Biochemist: The target is a DUF306 domain-containing protein: MKKAIPLVVATLLLTACQSSGVNATGNVSVRDLKNHHFALVSVNSEEVSNKEDSKLSIAFDERMGISGAMCNSFGGISKLKNNILTVKILNNSRIYCINERLNQWDNVLIEMLTKGAKVSLIGKQLTLVNGKNTLVYILRDLDQ

The starting minibinder is: MKGFLFKYEDKDGKERYNEVLFSDEVDDEEEIKEALDYVKKYMKDNGYKLKKLKFIDNPEDYDDVVDFVLSVRQ

Modelled complex:
């Protein structure tokens, strides 16, 4: 006339521990980005080679000014809201690179930043996603 | 989306070309004025001299951007 409910409760405690570990990752705040430099790791699963220019990066200043490069250098004031990173007014240089991948990667980055990209940060890995496109960066602050 | 293409002279007298591109949220004359003010501030903050500015009023004007850059070479 009693139920074995206590045994089920113990099983749920194990599940809750795993869920809390997963839920603590991926969320991004302004503090996580400010004054940090992120080096590009991949574009849509295409890995950045060791021979490509190390300036393939994004960086944030104290006021969420964003800067970086693919082929061209870019800058602007970024806004982070509900894990969406947007640059309302994006300033970009206008050169052409012989490496056509860098020209194409310019277009990906511009689209993501002007339309808004969902950001997540897991450890040192910053990921930007917008529809069909994914950029992966790794935190690599430069020594002064 | 809309924006500007602009030609300017840097502190060393070198000609440079930049674009300013708007996010999809930019839609009216007040926001366009804010973007023009951004370019003016960018010139002032860096000691640059604005030489020419062209509006990009639709996405298909991208070919005009290339022609604009080529047409201002001397």
């Amino acid at each position: 006339m009693k139920k074995a409910i206590p045994l089920v409760v113990a099983t749920l405690l194990l599940t809750a521990c795993q869920s809390s570990g997963v839920n603590a990752t991926g969320n991004v705040s302004v503090r996580d980005l400010k004054n940090h430099h992120f080096a590009l790791v991949s574009v849509n699963s295409e890995e950045v080679s060791n021979k490509e220019d190390s300036k393939l990066s994004i960086a944030f200043d104290e006021r969420m000014g964003i800067s970086g490069a693919m082929c061209n250098s870019f800058g602007g004031i970024s806004k982070l809201k509900n894990n969406i990173l947007t640059v309302k007014i994006l300033n970009n240089s206008r050169i052409y690179c012989i490496n056509e991948r860098l020209n194409q990667w310019d277009n990906v980055l511009i689209e993501m930043l002007t339309k808004g990209a969902k950001v997540s940060l897991i450890g040192k890995q910053l990921t930007l996603v917008n529809g069909k496109n994914t950029l992966v960066y790794i935190l690599r602050d430069l020594d002064q | 989306m809309k924006g500007f293409l602009f030609k300017y002279e840097d502190k060393d007298g070198k000609e440079r070309y930049n674009e300013v591109l708007f996010s999809d949220e930019v839609d009216d004359e007040e926001e366009i004025k804010e973007a023009l003010d951004y370019v003016k501030k960018y010139m002032k903050d860096n000691g640059y001299k604005l030489k020419k500015l062209k509006f990009i009023d639709n996405p298909e004007d991208y070919d005009d951007v290339v022609d604009f850059v080529l047409s201002v070479r001397q």

Structural biologist: Every structure and binding outcome here is a computed prediction, not a measurement.

Biochemist: Taking that binder as the template, is there any binding benefit from S23E?

Structural biologist: None, it's a predicted liability. Binder S23 sits in a loop, pairing its backbone with target K88 and resting against target K88 and T114. With glutamate, no reliable bound arrangement emerges. A longer, charged side chain may not fit so close to the target.

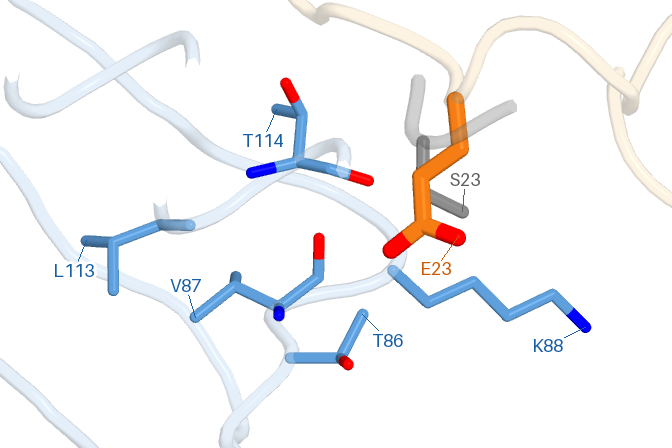
S23E overlaid on the template's pose near target K88 and T114, with the old side chain gray, the new one orange and target residues blue. The close-ups each come from a single predicted structure, whose polar contacts are dashed; some don't hold up in repeat predictions, and the text doesn't count them.

Biochemist: If a design with F6W, S23D and E31L were made, would it lose grip?

Structural biologist: Yes, its predicted grip loosens, and its placement becomes uncertain. Leucine cannot keep the salt bridge from binder helix residue E31 to target K88. Aspartate again puts charge at binder position 23, while tryptophan enlarges a first-strand residue that only grazes target N91. Any of these could contribute.

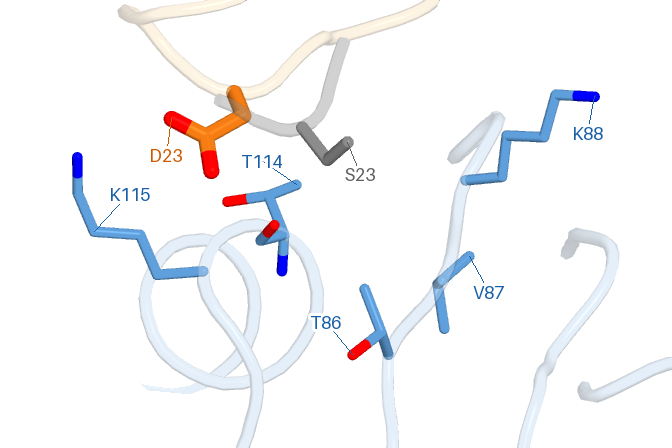
S23D beside target K88, T114 and K115.

Biochemist: Is N18M with L21F and D24E an upgrade over the template?

Structural biologist: No, it's a predicted downgrade, with no dependable pose. In the template's second strand, N18 hydrogen-bonds to target N91 and L21 pairs backbones with target L90. In the following loop, D24 forms a salt bridge with target K115. Larger side chains might disturb the strand pairing, but I can't single one out.

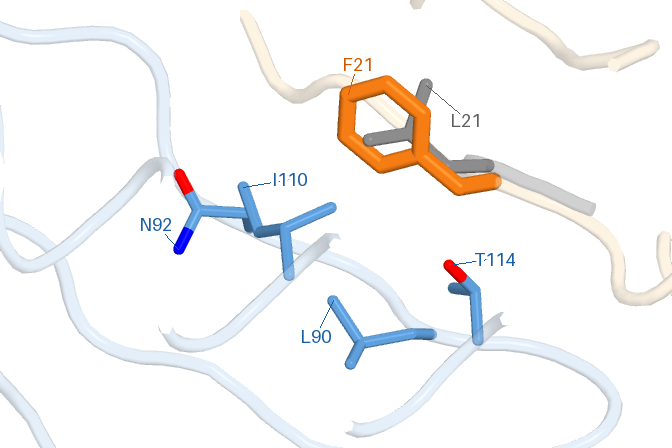
L21F among target L90, N92, I110 and T114.

Biochemist: How should a design with N18T, V20T and V26F rank?

Structural biologist: Below the template in predicted binding. Binder strand residues N18 and V20 both meet target N91, and binder loop residue V26 leans on target K88. The mutant has no trustworthy pose, so the contacts can't tell us which mutation hurts.

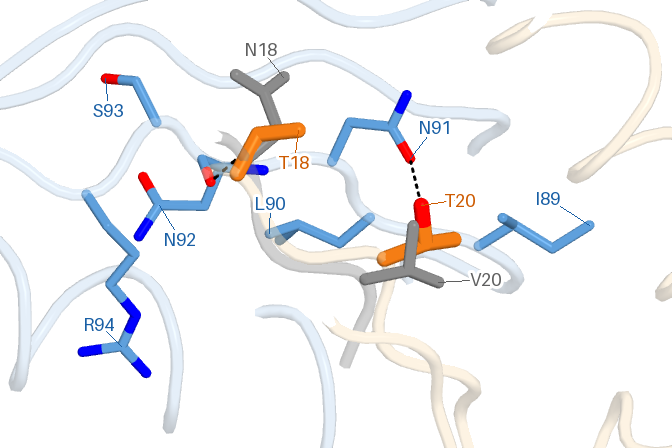
N18T and V20T opposite target residues I89 through R94.

Biochemist: So if I introduce V26E, does binding go down?

Structural biologist: No, it's predicted to hold steady. Valine's packing against target K88 disappears, and the glutamate finds no lasting partner. Binder S23 also loses touch with target T114, while binder Y38 gains packing against target G76 and I77. Those shifts may offset each other.

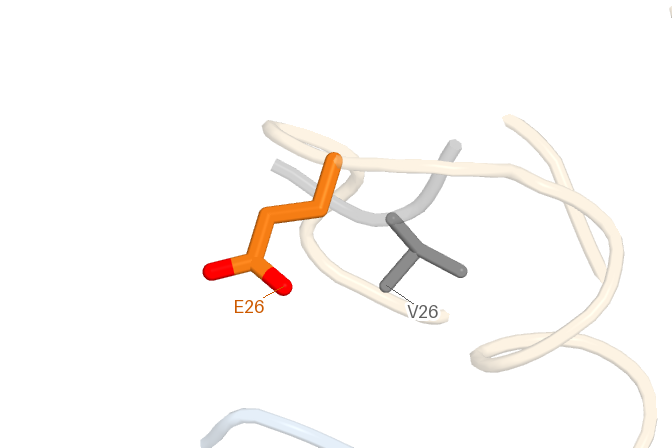
V26E, with the template overlaid on the new pose.

Biochemist: Any benefit from D28N, Y62F and V65L together?

Structural biologist: No predicted benefit, and no harm. All sit in binder loops, with position 28 off the interface. Without tyrosine's hydroxyl, F62 cannot hydrogen-bond to target R94, and its packing goes too. The longer L65 now lies against that arginine, perhaps compensating.

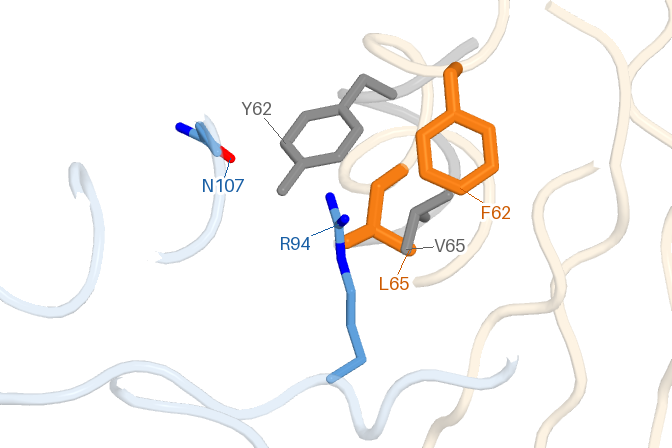
V65L and Y62F with target R94 and N107.

Biochemist: Would a design with N18A, Y38E and Y62I lose grip?

Structural biologist: No, its modelled grip stays about the same. Binder A18 gives up the hydrogen bond to target N91, and helix residue E38 loses tyrosine's packing on that same asparagine. Binder I62 merely brushes target R94, without a hydrogen bond. The original side chains therefore look dispensable.

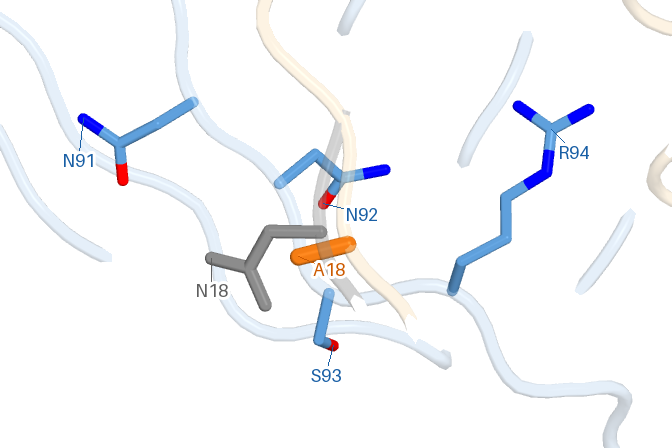
N18A beside target N91, N92, S93 and R94.

Biochemist: Is V20W an upgrade?

Structural biologist: No, it's a predicted downgrade. Binder V20 fits against target N91, whereas tryptophan yields no convincing complex. I infer that its large ring has too little room beside the paired strands.

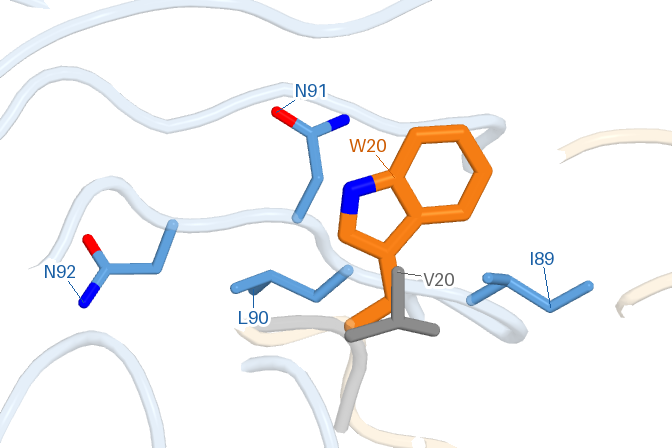
V20W with target I89, L90, N91 and N92.

Biochemist: Where should E29K rank against the template?

Structural biologist: About level in predicted binding. Neither glutamate nor lysine keeps contact with the target from this binder helix position, which probably explains why reversing the charge matters so little.

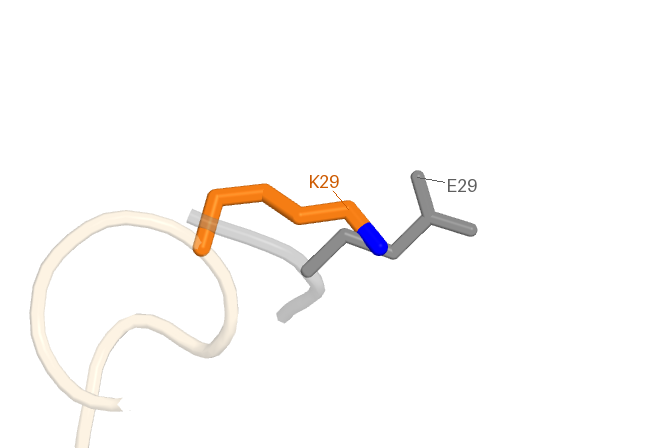
E29K on the binder.

Biochemist: And if I introduce D37N, does binding drop?

Structural biologist: No, it's expected to hold steady. This removes a negative charge farther along the same helix, where neither the old nor the new side chain engages the target.

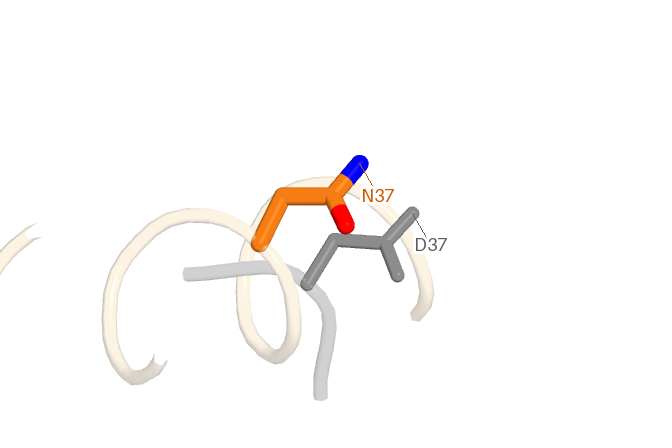
D37N on the binder.

Biochemist: Does Y62W bring any benefit?

Structural biologist: Neither benefit nor harm is predicted. Tryptophan keeps the packing against target R94 but loses tyrosine's hydrogen bond. Together with the phenylalanine and isoleucine designs, this suggests that binder position 62 is permissive.

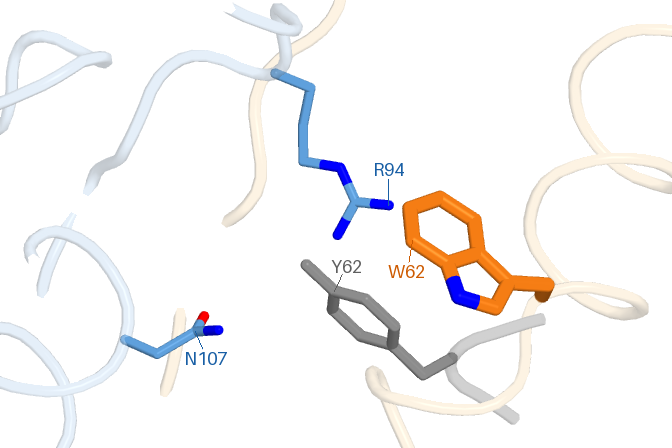
Y62W near target R94 and N107.

Biochemist: Would S23W loosen the binder's hold?

Structural biologist: Yes, its predicted hold weakens. Serine nestles against target K88 and T114, but the tryptophan design can't be placed with confidence. Designs with glutamate or aspartate here also fare worse, so size may be the shared problem, rather than charge alone.

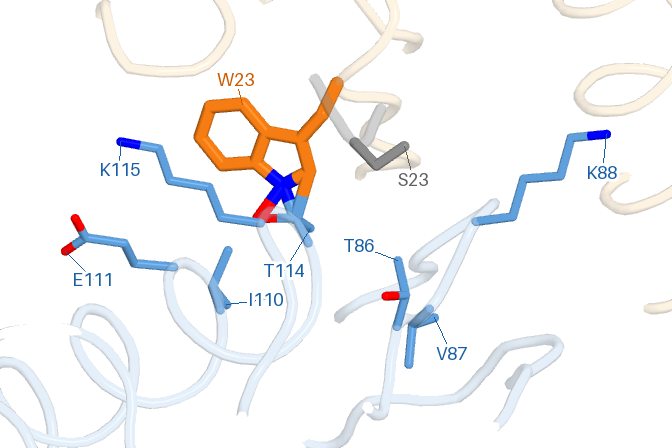
S23W among target K88, I110, E111 and T114.

Biochemist: Is V20T alone an upgrade?

Structural biologist: Yes, it's a large predicted upgrade, and it becomes the template. Threonine has nearly valine's shape but replaces a methyl with a hydroxyl, turning simple packing on target N91 into a hydrogen bond. Binder N18 loses its own bond to that residue. The likely advantage is a polar partner for the target's amide without tryptophan's bulk. The earlier setback involving V20T therefore seems to depend on its companions, N18T and V26F.

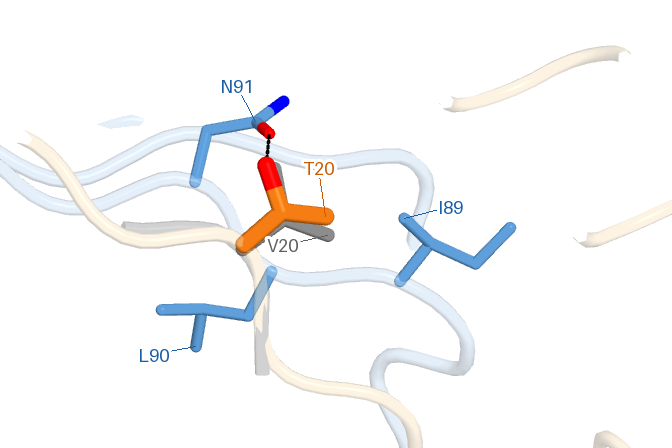
V20T opposite target I89, L90 and N91.

Biochemist: How does adding V65P rank against this template?

Structural biologist: Above it in predicted binding, so V65P is carried forward too. Valine only skims target R94, and proline makes no persistent target contact, so the contacts don't explain the gain. Proline might restrain the binder loop, but that is conjecture.

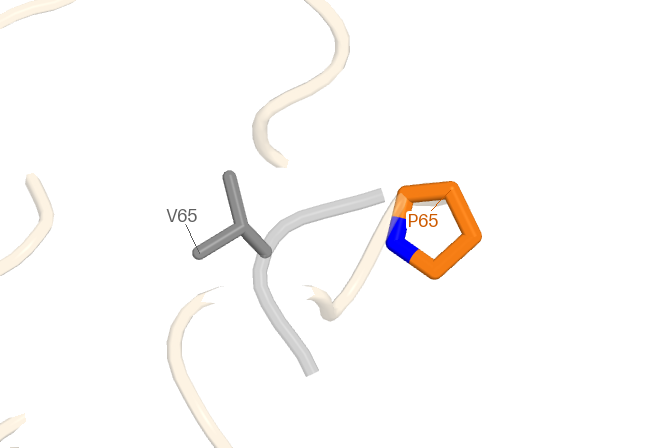
V65P, with the preceding template overlaid on the new pose.

Biochemist: If I introduce E31P, A35K and L70I, does binding go down?

Structural biologist: Yes, predicted binding drops sharply, and no credible pose remains. In the template's helix, E31 forms a salt bridge with target K88 and A35 touches target I89. Proline removes the charge and may distort the helix, while lysine puts a long, charged chain beside a hydrophobic residue. Binder loop residue L70 has no stable target contact, so I suspect the helix mutations, though neither is isolated.

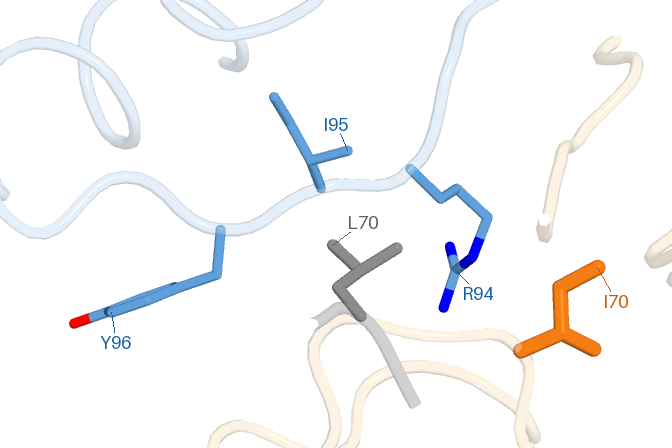
L70I overlaid on the template's pose, with target R94, I95 and Y96.

Biochemist: Any benefit from N18A, K40V and I56F?

Structural biologist: Yes, a predicted benefit, and all three join the template. Binder position 18 only grazes target N92 through R94, before and after. Binder positions 40, in the helix, and 56, in the third strand, stay off the interface. Elsewhere, binder E31 gains packing against target I89, while binder S23 loses a hydrogen bond to the backbone of target K88, though their backbone pairing survives. A subtle repositioning is plausible, but no single mutation earns the credit.

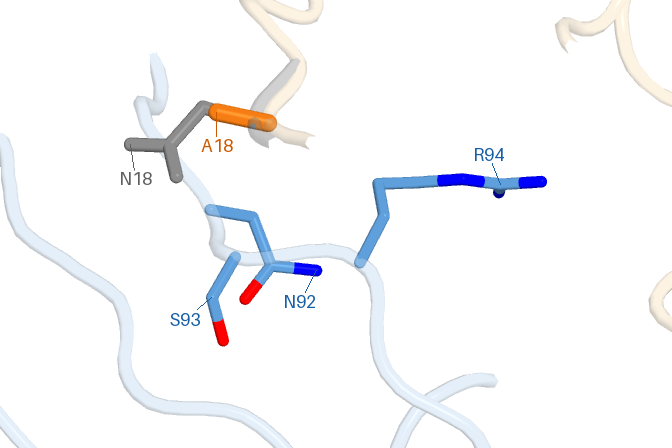
N18A alongside target N92, S93 and R94.

Biochemist: Would a design with E19V, E31M and E60D lose grip?

Structural biologist: Yes, its predicted grip loosens greatly, with no reliable pose, so the template stands. Besides pairing backbones with target N92, binder strand residue E19 makes a further hydrogen bond to it and a salt bridge with target R94. Valine's side chain can do neither. Methionine at binder position 31 cannot keep the salt bridge to target K88, while binder loop residue E60 has no steady contact to lose. Losing the charge pairs is a likely cause, though their separate effects are unknown.

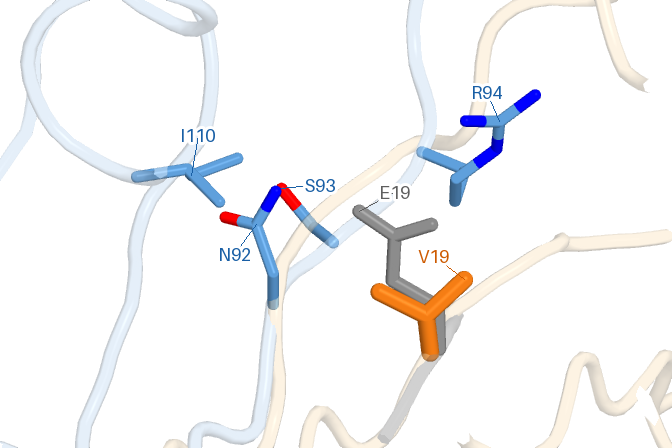
E19V overlaid on the template's pose near target N92, S93, R94 and I110.

Biochemist: Which design comes out best overall?

Structural biologist: The one carrying N18A, V20T, K40V, I56F and V65P. It has a confidently modelled interface and is predicted to bind far better than the start.

Its sequence is: MKGFLFKYEDKDGKERYAETLFSDEVDDEEEIKEALDYVVKYMKDNGYKLKKLKFFDNPEDYDDPVDFVLSVRQ

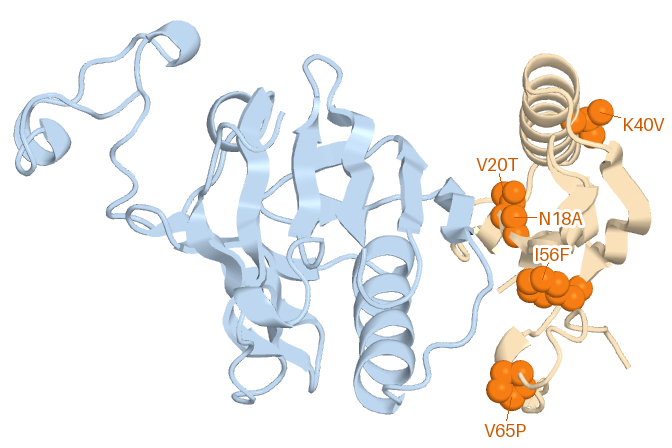
The final complex, with the target pale blue, the binder pale orange and side chains that differ from the start as orange spheres.

Biochemist: So what does this target want from a binder?

Structural biologist: The predictions favor a strand laid along target K88 through R94, held by backbone hydrogen bonds from binder Y17, E19, L21 and S23. At binder position 20, they favor a compact hydrogen-bonding side chain facing target N91, with threonine giving the clearest single gain. They also favor keeping binder E19 and E31 opposite target R94 and K88, although that evidence comes from combined mutations. Nonpolar packing completes the modelled site, with binder F22 and A35 against target I89, L21 against target I110, and F68 against target Y96.

On the binder, the predictions argue against bulk at position 20, large or acidic replacements for S23 and, less certainly, proline at 31 or lysine at 35. Binder positions 29, 37 and 62 appear much more forgiving.